Interviewer: The target is a bacterial DUF3060 domain-containing protein.

Target sequence: MRTRTTSLIAAAALAASTLLMAPATTAQADERSCRSSLGAITVDNLRVPSGATCTLNGTRVKGTVVVAGGATLRATAVNVVGNVQAEGHRHVQLDRSTVGGSVQLKQGGTATLRSNRVTGDIQLFTNRGTETVSSNRVNGNLQCKENSPAPTGGSNVVQGNKEDQCKRL

Starting minibinder: DLLEDLRRYVERVFRRYGRPLDPREARRAFERFLRRHGLDDDDDDDDDRRRRRRIAWDLLWEFNRMVDRRNRQ

The predicted pose of the binder on its target:
């Protein structure tokens, strides 16, 4: 009994101090790096580092997913509250997923976006690989500009506008 | 310069809300910024419209990063 009280007292005194008005020591900008696979866990933000491949199955991201240059994301049945952003990426696959913000892929390689619900926009700009955009529900716009080859797919339900290269998808 | 205007604008938006923005609120705020700067989309067959859309796209990318950072605070 005496040994328990000694331990607890020491721990509590430090935590109450005080000057920790700066919760900057809290991981407030937490960004989980993923170079392999994540299951149905919850993370704050996610980064697929340069050249890495990250596979997500059922993962919840409370913030944003960033796909770095040369990186690959393969996401199925994920929930992203924020955005999915990729620049210079090798490949982005997003299937049966929900994105509360926008999906933005620019100056990258290939992509497959199938059966997603996106509250913001889907934007594909200046990508240089095959892109397939099929059966998505988009509350904003579907915008596809200066991609080569032009994106393919179809059966997208877009509340805003289907624009440019994606007018008929 | 335009990016600095965007940064100042995002700060004003968060001061007004006093809380994190959901994606719809963020989208509406961004569309308002575009209208104030004459960058919104009125015609999709114009070469000048193409350049303005590219600018708006780059701004949205930065805007989303700024909002995401502030929402985490």
């Amino acid at each position: 009994m005496r040994t328990r009280t000694t331990s607890l007292i020491a721990a509590a005194a430090l935590a109450a101090s005080t000057l920790l008005m700066a919760p900057a020591t809290t991981a407030q900008a937490d960004e989980r790096s993923c170079r392999s696979s994540l299951g149905a866990i919850t993370v704050d933000n996610l980064r697929v580092p340069s050249g890495a491949t990250c596979t997500l199955n059922g993962t919840r991201v409370k913030g944003t997913v960033v796909v770095a240059g040369g990186a690959t994301l393969r996401a199925t049945a994920v929930n992203v509250v924020g955005n999915v952003q990729a620049e210079g990426h090798r490949h982005v696959q997003l299937d049966r997923s929900t994105v509360g913000g926008s999906v933005q892929l620019k100056q990258g390689g290939t992509a497959t976006l199938r059966s997603n619900r996106v509250t913001g926009d889907i934007q594909l700009f200046t990508n240089r690989g095959t892109e397939t955009v099929s059966s998505n529900r988009v509350n904003g716009n579907l915008q596809c500009k200066e991609n080569s080859p032009a994106p393919t797919g179809g059966s997208n339900v877009v509340q805003g506008n289907k624009e440019d290269q994606c007018k008929r998808l | 310069d335009l990016l600095e205007d965007l940064r100042r604008y995002v700060e004003r938006v968060f001061r007004r809300y006093g809380r994190p923005l959901d994606p719809r609120e963020a989208r509406r705020a961004f569309e308002r910024f575009l209208r104030r700067h004459g960058l919104d989309d009125d015609d999709d067959d114009d070469d000048d419209r193409r350049r303005r859309r590219r600018i708006a796209w780059d701004l949205l990318w930065e805007f989303n990063r700024m909002v995401d950072r502030r929402n985490r605070q």

Designer: All structures and binding effects discussed here are predicted, not measured.

Interviewer: What does Asn64Gln, in the binder's third helix, do?

Designer: The modelled interaction gets much weaker. Asn64 hydrogen-bonds to target Asn83 and Gln104, whereas the variant has no reliable placement. Glutamine keeps the amide, so its extra length may be the problem. The starting design remains the template, the best so far.

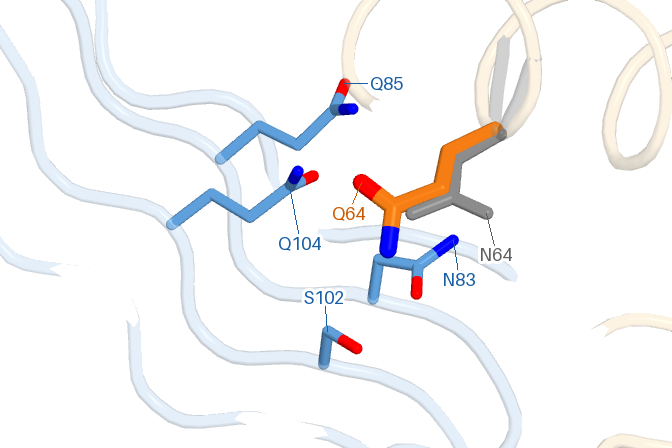
Asn64Gln overlaid on the earlier pose, with the old side chain gray, the new one orange and target residues, including Asn83 and Gln104, blue. Each close-up shows one of several predicted models, with close polar atoms joined by dashes; the text follows the consensus of the predictions, so the two can differ.

Interviewer: And Arg54Phe, in the same helix?

Designer: It strengthens the modelled interaction and enters the template. Arginine lies against target Phe125 and forms a salt bridge with target Glu146. Phenylalanine instead rests on target Lys145, whose hydrocarbon stem may suit a flat ring.

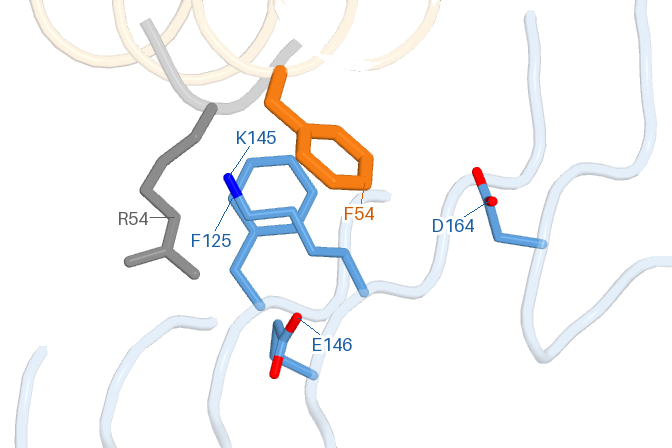
Arg54Phe with target Phe125, Lys145 and Glu146.

Interviewer: What about Arg72Gln, at that helix's end?

Designer: The modelled interaction becomes much stronger, so the mutation stays. Both residues touch target Asn45, but Gln72 adds a hydrogen bond between its backbone and that of target Ala29. Binder Trp57 also gains a backbone hydrogen bond with target Gln123. Perhaps glutamine lets the helix settle better.

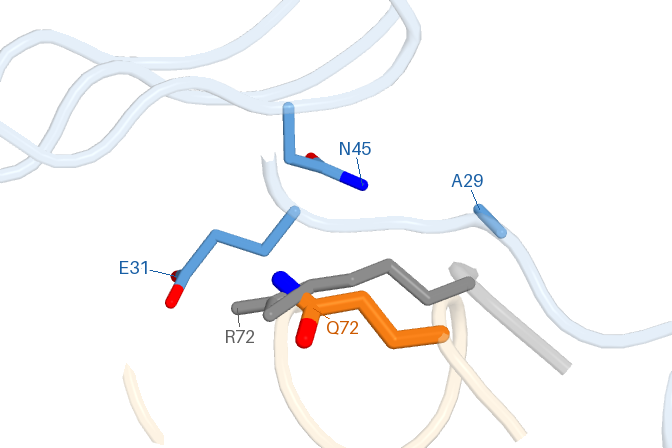
Arg72Gln with target Ala29, Glu31 and Asn45.

Interviewer: How does Arg53Met, earlier in the helix, fare?

Designer: It greatly weakens the modelled interaction and is dropped. Arg53 forms a salt bridge with target Glu163, and with neutral methionine no dependable pose emerges. Positive charge probably matters here.

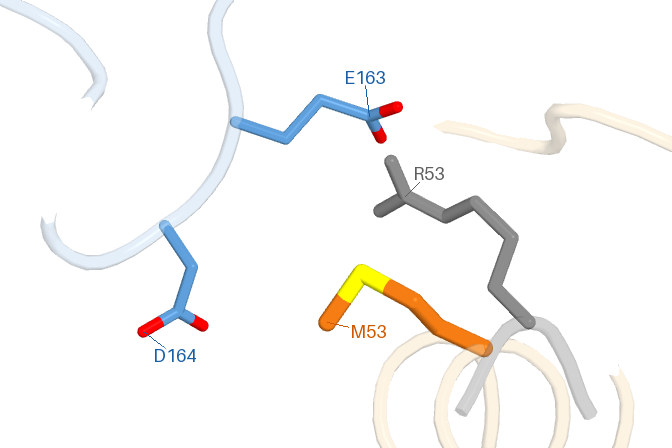
Arg53Met overlaid on the earlier pose, beside target Glu163 and Asp164.

Interviewer: And the reversal, Phe54Arg?

Designer: The modelled interaction is far weaker, so Phe54 stays. Its ring now lies against target Lys145 and Asp164, while the variant cannot be placed with confidence. The contacts don't explain so large a loss, since the starting design accommodates arginine.

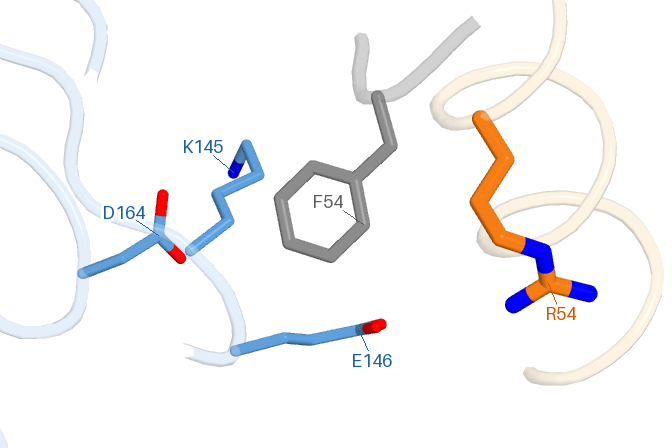
Phe54Arg with target Lys145, Glu146 and Asp164.

Interviewer: What does Phe54Leu give?

Designer: A much weaker modelled interaction, leaving the template unchanged. Leucine finds no lasting partner, and binder Asp58 loses its salt bridge to target Lys145. Hydrophobicity alone apparently cannot replace the ring.

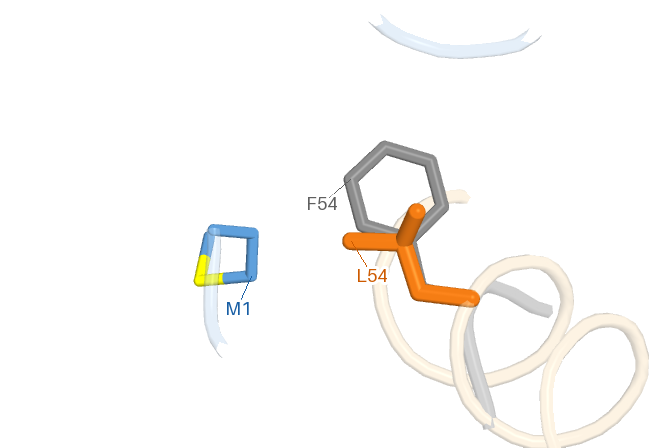
Phe54Leu with target Met1, the old binder overlaid on the new pose.

Interviewer: Suppose Asp42Gly, in a loop, joins Asp58Tyr and Glu62Lys in the third helix?

Designer: Together they weaken the modelled interaction sharply, and none is kept. Position 42 has no stable contact either way. Tyr58 trades the bridge to target Lys145 for a graze against target Lys106, and position 62 loses its faint contact with that same Lys106. The binder also shifts, and this trial cannot apportion the blame.

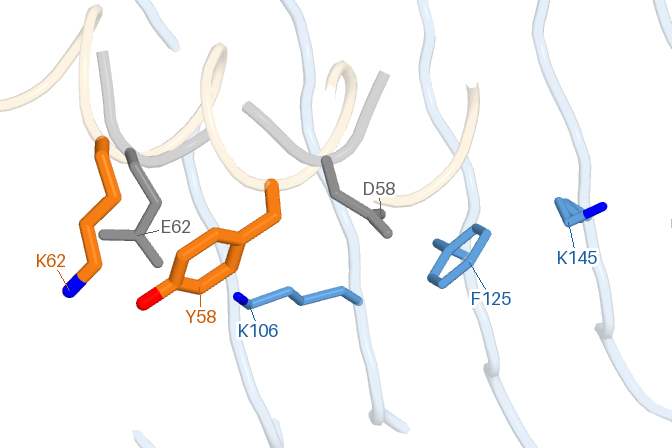
Asp58Tyr and Glu62Lys with target Lys106, Phe125 and Lys145.

Interviewer: And Glu62Lys alone?

Designer: That is enough to make the modelled interaction much weaker, so Glu62 stays. Glutamate only brushes target Lys106, but lysine holds no contact, and binder Asp58 again loses its bridge. Repulsion between the lysines could be unsettling the helix.

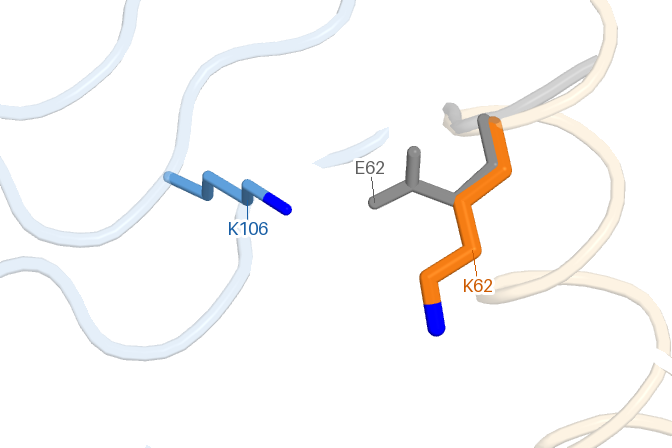
Glu62Lys with target Lys106.

Interviewer: What happens with Gln72Asn?

Designer: The modelled interaction weakens greatly, and the template keeps glutamine. Asparagine hydrogen-bonds to target Asn45, replacing the packing there and the backbone bond to target Ala29. Binder Trp61 also loses its backbone bond with target Gln85, so the shorter amide may pull the helix out of position.

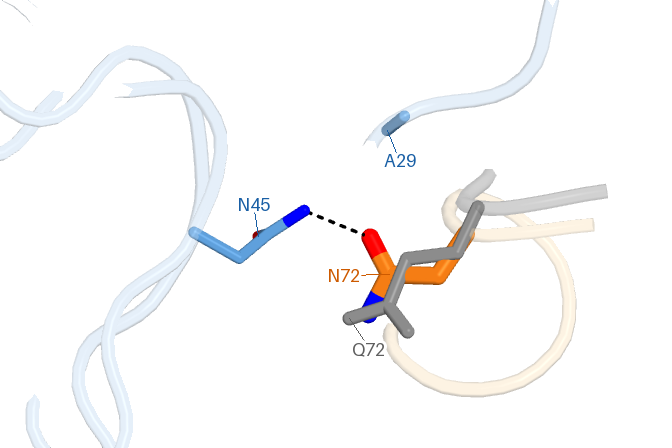
Gln72Asn with target Ala29 and Asn45.

Interviewer: How about Trp61Phe, midway along the helix?

Designer: The modelled interaction gets stronger, making this the template. The smaller ring gives up target Glu87 but still meets target Gln85, Ala86, Gln104 and Lys106, and the backbone bond with Gln85 survives. Binder Glu62 gains a salt bridge to target Lys106, which may help. The backbone bonds to target Ala29 and Gln123 disappear, so neither seems essential.

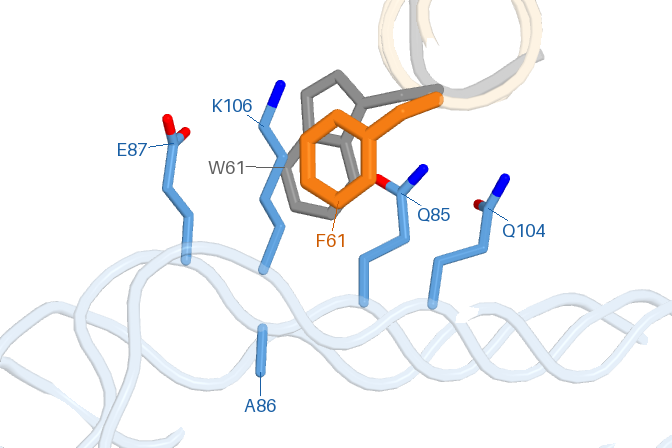
Trp61Phe with target Gln85, Glu87, Gln104 and Lys106.

Interviewer: And Gln73Ile, at the binder's tip?

Designer: It yields a weaker modelled interaction and is set aside. Glutamine grazes target Gln28, and isoleucine grazes target Ala27. Such faint contacts don't explain the difference.

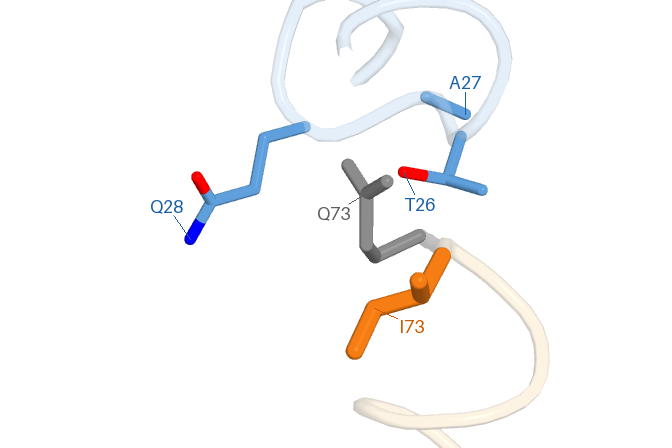
Gln73Ile with target Thr26, Ala27 and Gln28.

Interviewer: What of Arg27Ile, in the second helix, with Arg65Lys and Asp68Glu in the third?

Designer: The modelled interaction comes out far weaker, so the template stands. There, Arg27 pairs with target Asp121, Arg65 pairs with target Glu87, and Asp68 hydrogen-bonds to target Thr64 and Asn83. The variant has no trustworthy pose. Either the lost charge or the altered reach could be responsible.

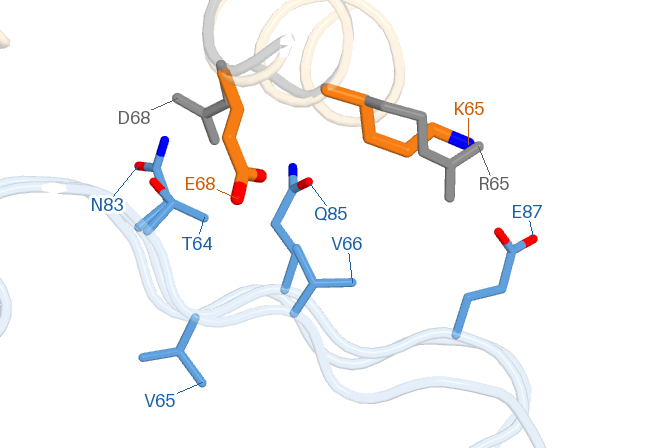
Asp68Glu and Arg65Lys overlaid on the earlier pose, near target Thr64, Asn83 and Glu87.

Interviewer: And Arg27Glu, Arg53Lys and Asn64Gln together?

Designer: They leave the modelled interaction much weaker and are discarded. No reliable placement emerges. Glu27 would face the like-charged target Asp121, while the other mutations alter the partners of target Glu163, Asn83 and Gln104. Asn64Gln is harmful alone in the earlier trial, so this says little about its companions.

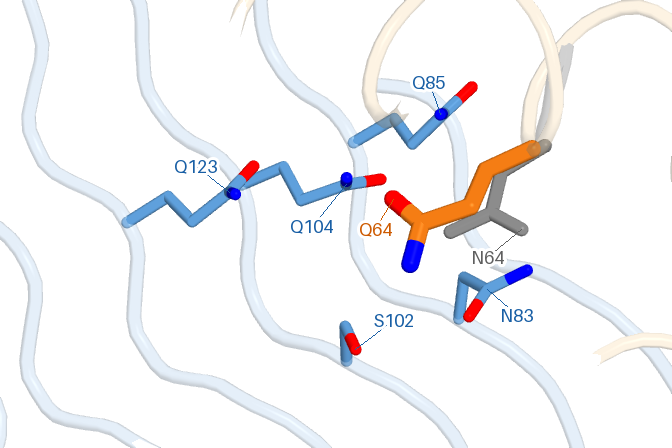
Asn64Gln overlaid on the earlier pose, near target Asn83, Gln104 and Gln123.

Interviewer: What does Trp57Phe do in the third helix?

Designer: It makes the modelled interaction much weaker, so tryptophan stays. Trp57 spans target Phe125, Gln143, Lys145 and Glu163, while phenylalanine reaches only Phe125 and Gln143. Nearby salt bridges rearrange too. The broader ring system seems necessary to cover this patch.

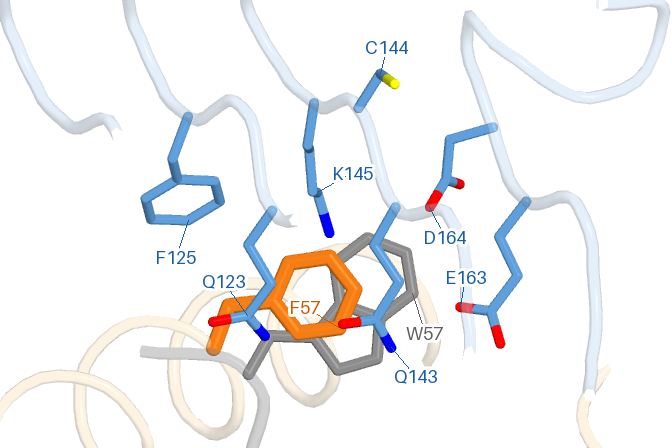
Trp57Phe with target Phe125, Gln143, Lys145 and Glu163.

Interviewer: And Trp57Leu?

Designer: Again the modelled interaction is far weaker, and the template holds. With leucine replacing that broad packing surface, the binder's position becomes uncertain, which fits a need for a large aromatic side chain.

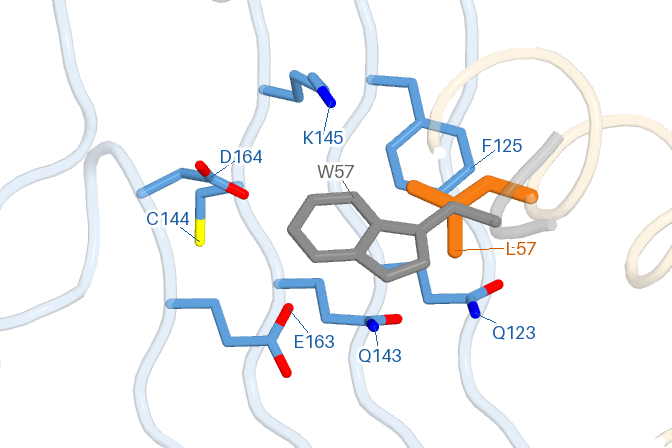
Trp57Leu with target Phe125, Gln143, Lys145 and Glu163.

Interviewer: How do Arg53Lys, Phe54His and Leu60Ser, all in the third helix, fare?

Designer: The modelled interaction grows stronger, and all three join the template. Lys53 keeps the bridge to target Glu163 and adds target Asp164. His54 still rests on target Lys145 and hydrogen-bonds to target Asp164, where phenylalanine only packs. Ser60 hydrogen-bonds to target Gln123, which leucine merely skims. Polar groups plausibly suit this polar surface, but no single mutation can take the credit.

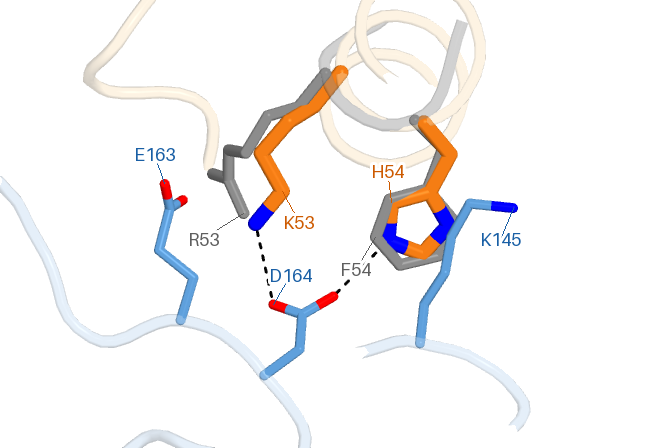
Phe54His and Arg53Lys with target Lys145, Glu163 and Asp164.

Interviewer: What about Arg27Asn, with Arg50Asn and Asn71Phe toward opposite ends of the third helix?

Designer: A much weaker modelled interaction results, and none is retained. The bridges from Arg27 to target Asp121 and from Arg50 to target Asp164 vanish, as does position 71's light touch on target Ala29, and the binder shifts. The lost charge pairs are a likely cause, though neither is isolated.

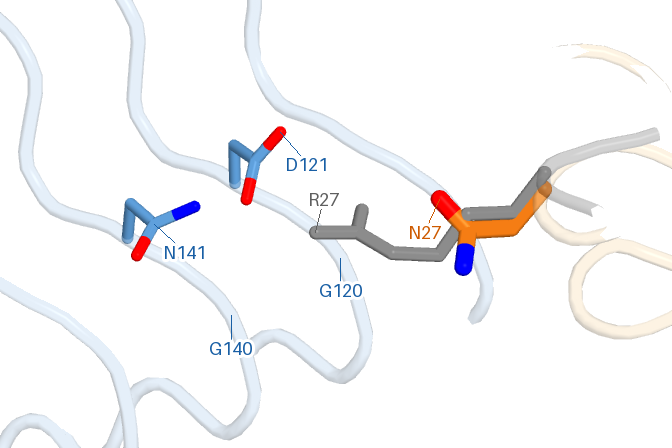
Arg27Asn with target Gly120, Asp121 and Asn141.

Interviewer: And Asp68Leu?

Designer: The modelled interaction weakens greatly, so Asp68 stays. Leucine's side chain cannot make aspartate's hydrogen bonds to target Thr64 and Asn83, which may be why no convincing pose appears.

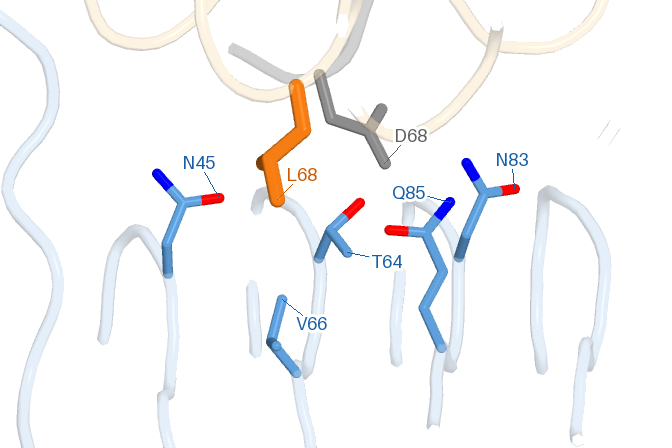
Asp68Leu with target Thr64 and Asn83.

Interviewer: Which design is best overall?

Designer: The one carrying Arg53Lys, Arg54His, Leu60Ser, Trp61Phe and Arg72Gln. Its modelled interaction is much stronger than the starting design's, and its interface is confidently predicted.

Final sequence: DLLEDLRRYVERVFRRYGRPLDPREARRAFERFLRRHGLDDDDDDDDDRRRRKHIAWDLSFEFNRMVDRRNQQ

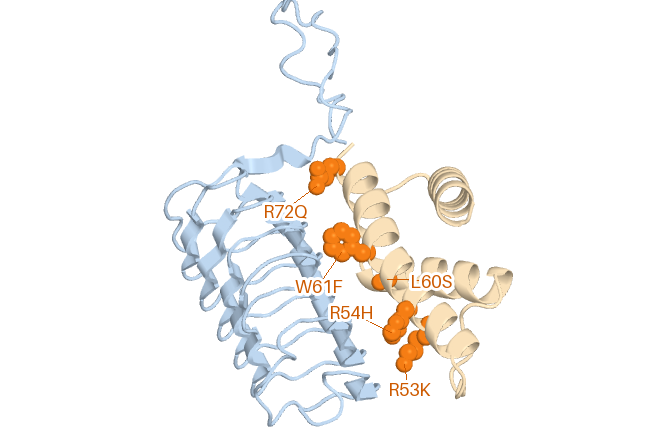
The final complex, with the target pale blue, the binder pale orange and side chains that differ from the start as orange spheres.

Interviewer: So what does this target want from a binder?

Designer: The predictions favor a helix lying across the target's strands, with tryptophan at binder position 57 over target Phe125 and Gln143, and phenylalanine at 61 against target Gln85 and Gln104. They also favor a ring at 54, histidine or phenylalanine, on target Lys145.

Around those rings, they favor polar side chains of suitable reach: binder Asn64 at target Asn83 and Gln104, binder Asp68 at target Thr64 and Asn83, and binder Gln72 at target Asn45. Binder Ser60 at target Gln123 has support only in combination.

Charges are best matched. Binder Arg27, Arg50, Lys53 and Arg65 face target Asp121, Asp164, Glu163 and Glu87 respectively, while binder Asp58 and Glu62 face target Lys145 and Lys106. Of these, only positions 53 and 62 are tested singly.

On the binder, the predictions argue against shrinking 57, lengthening 64, shortening 72, neutralizing 53, reversing the charge at 62, or placing leucine at 54 or 68.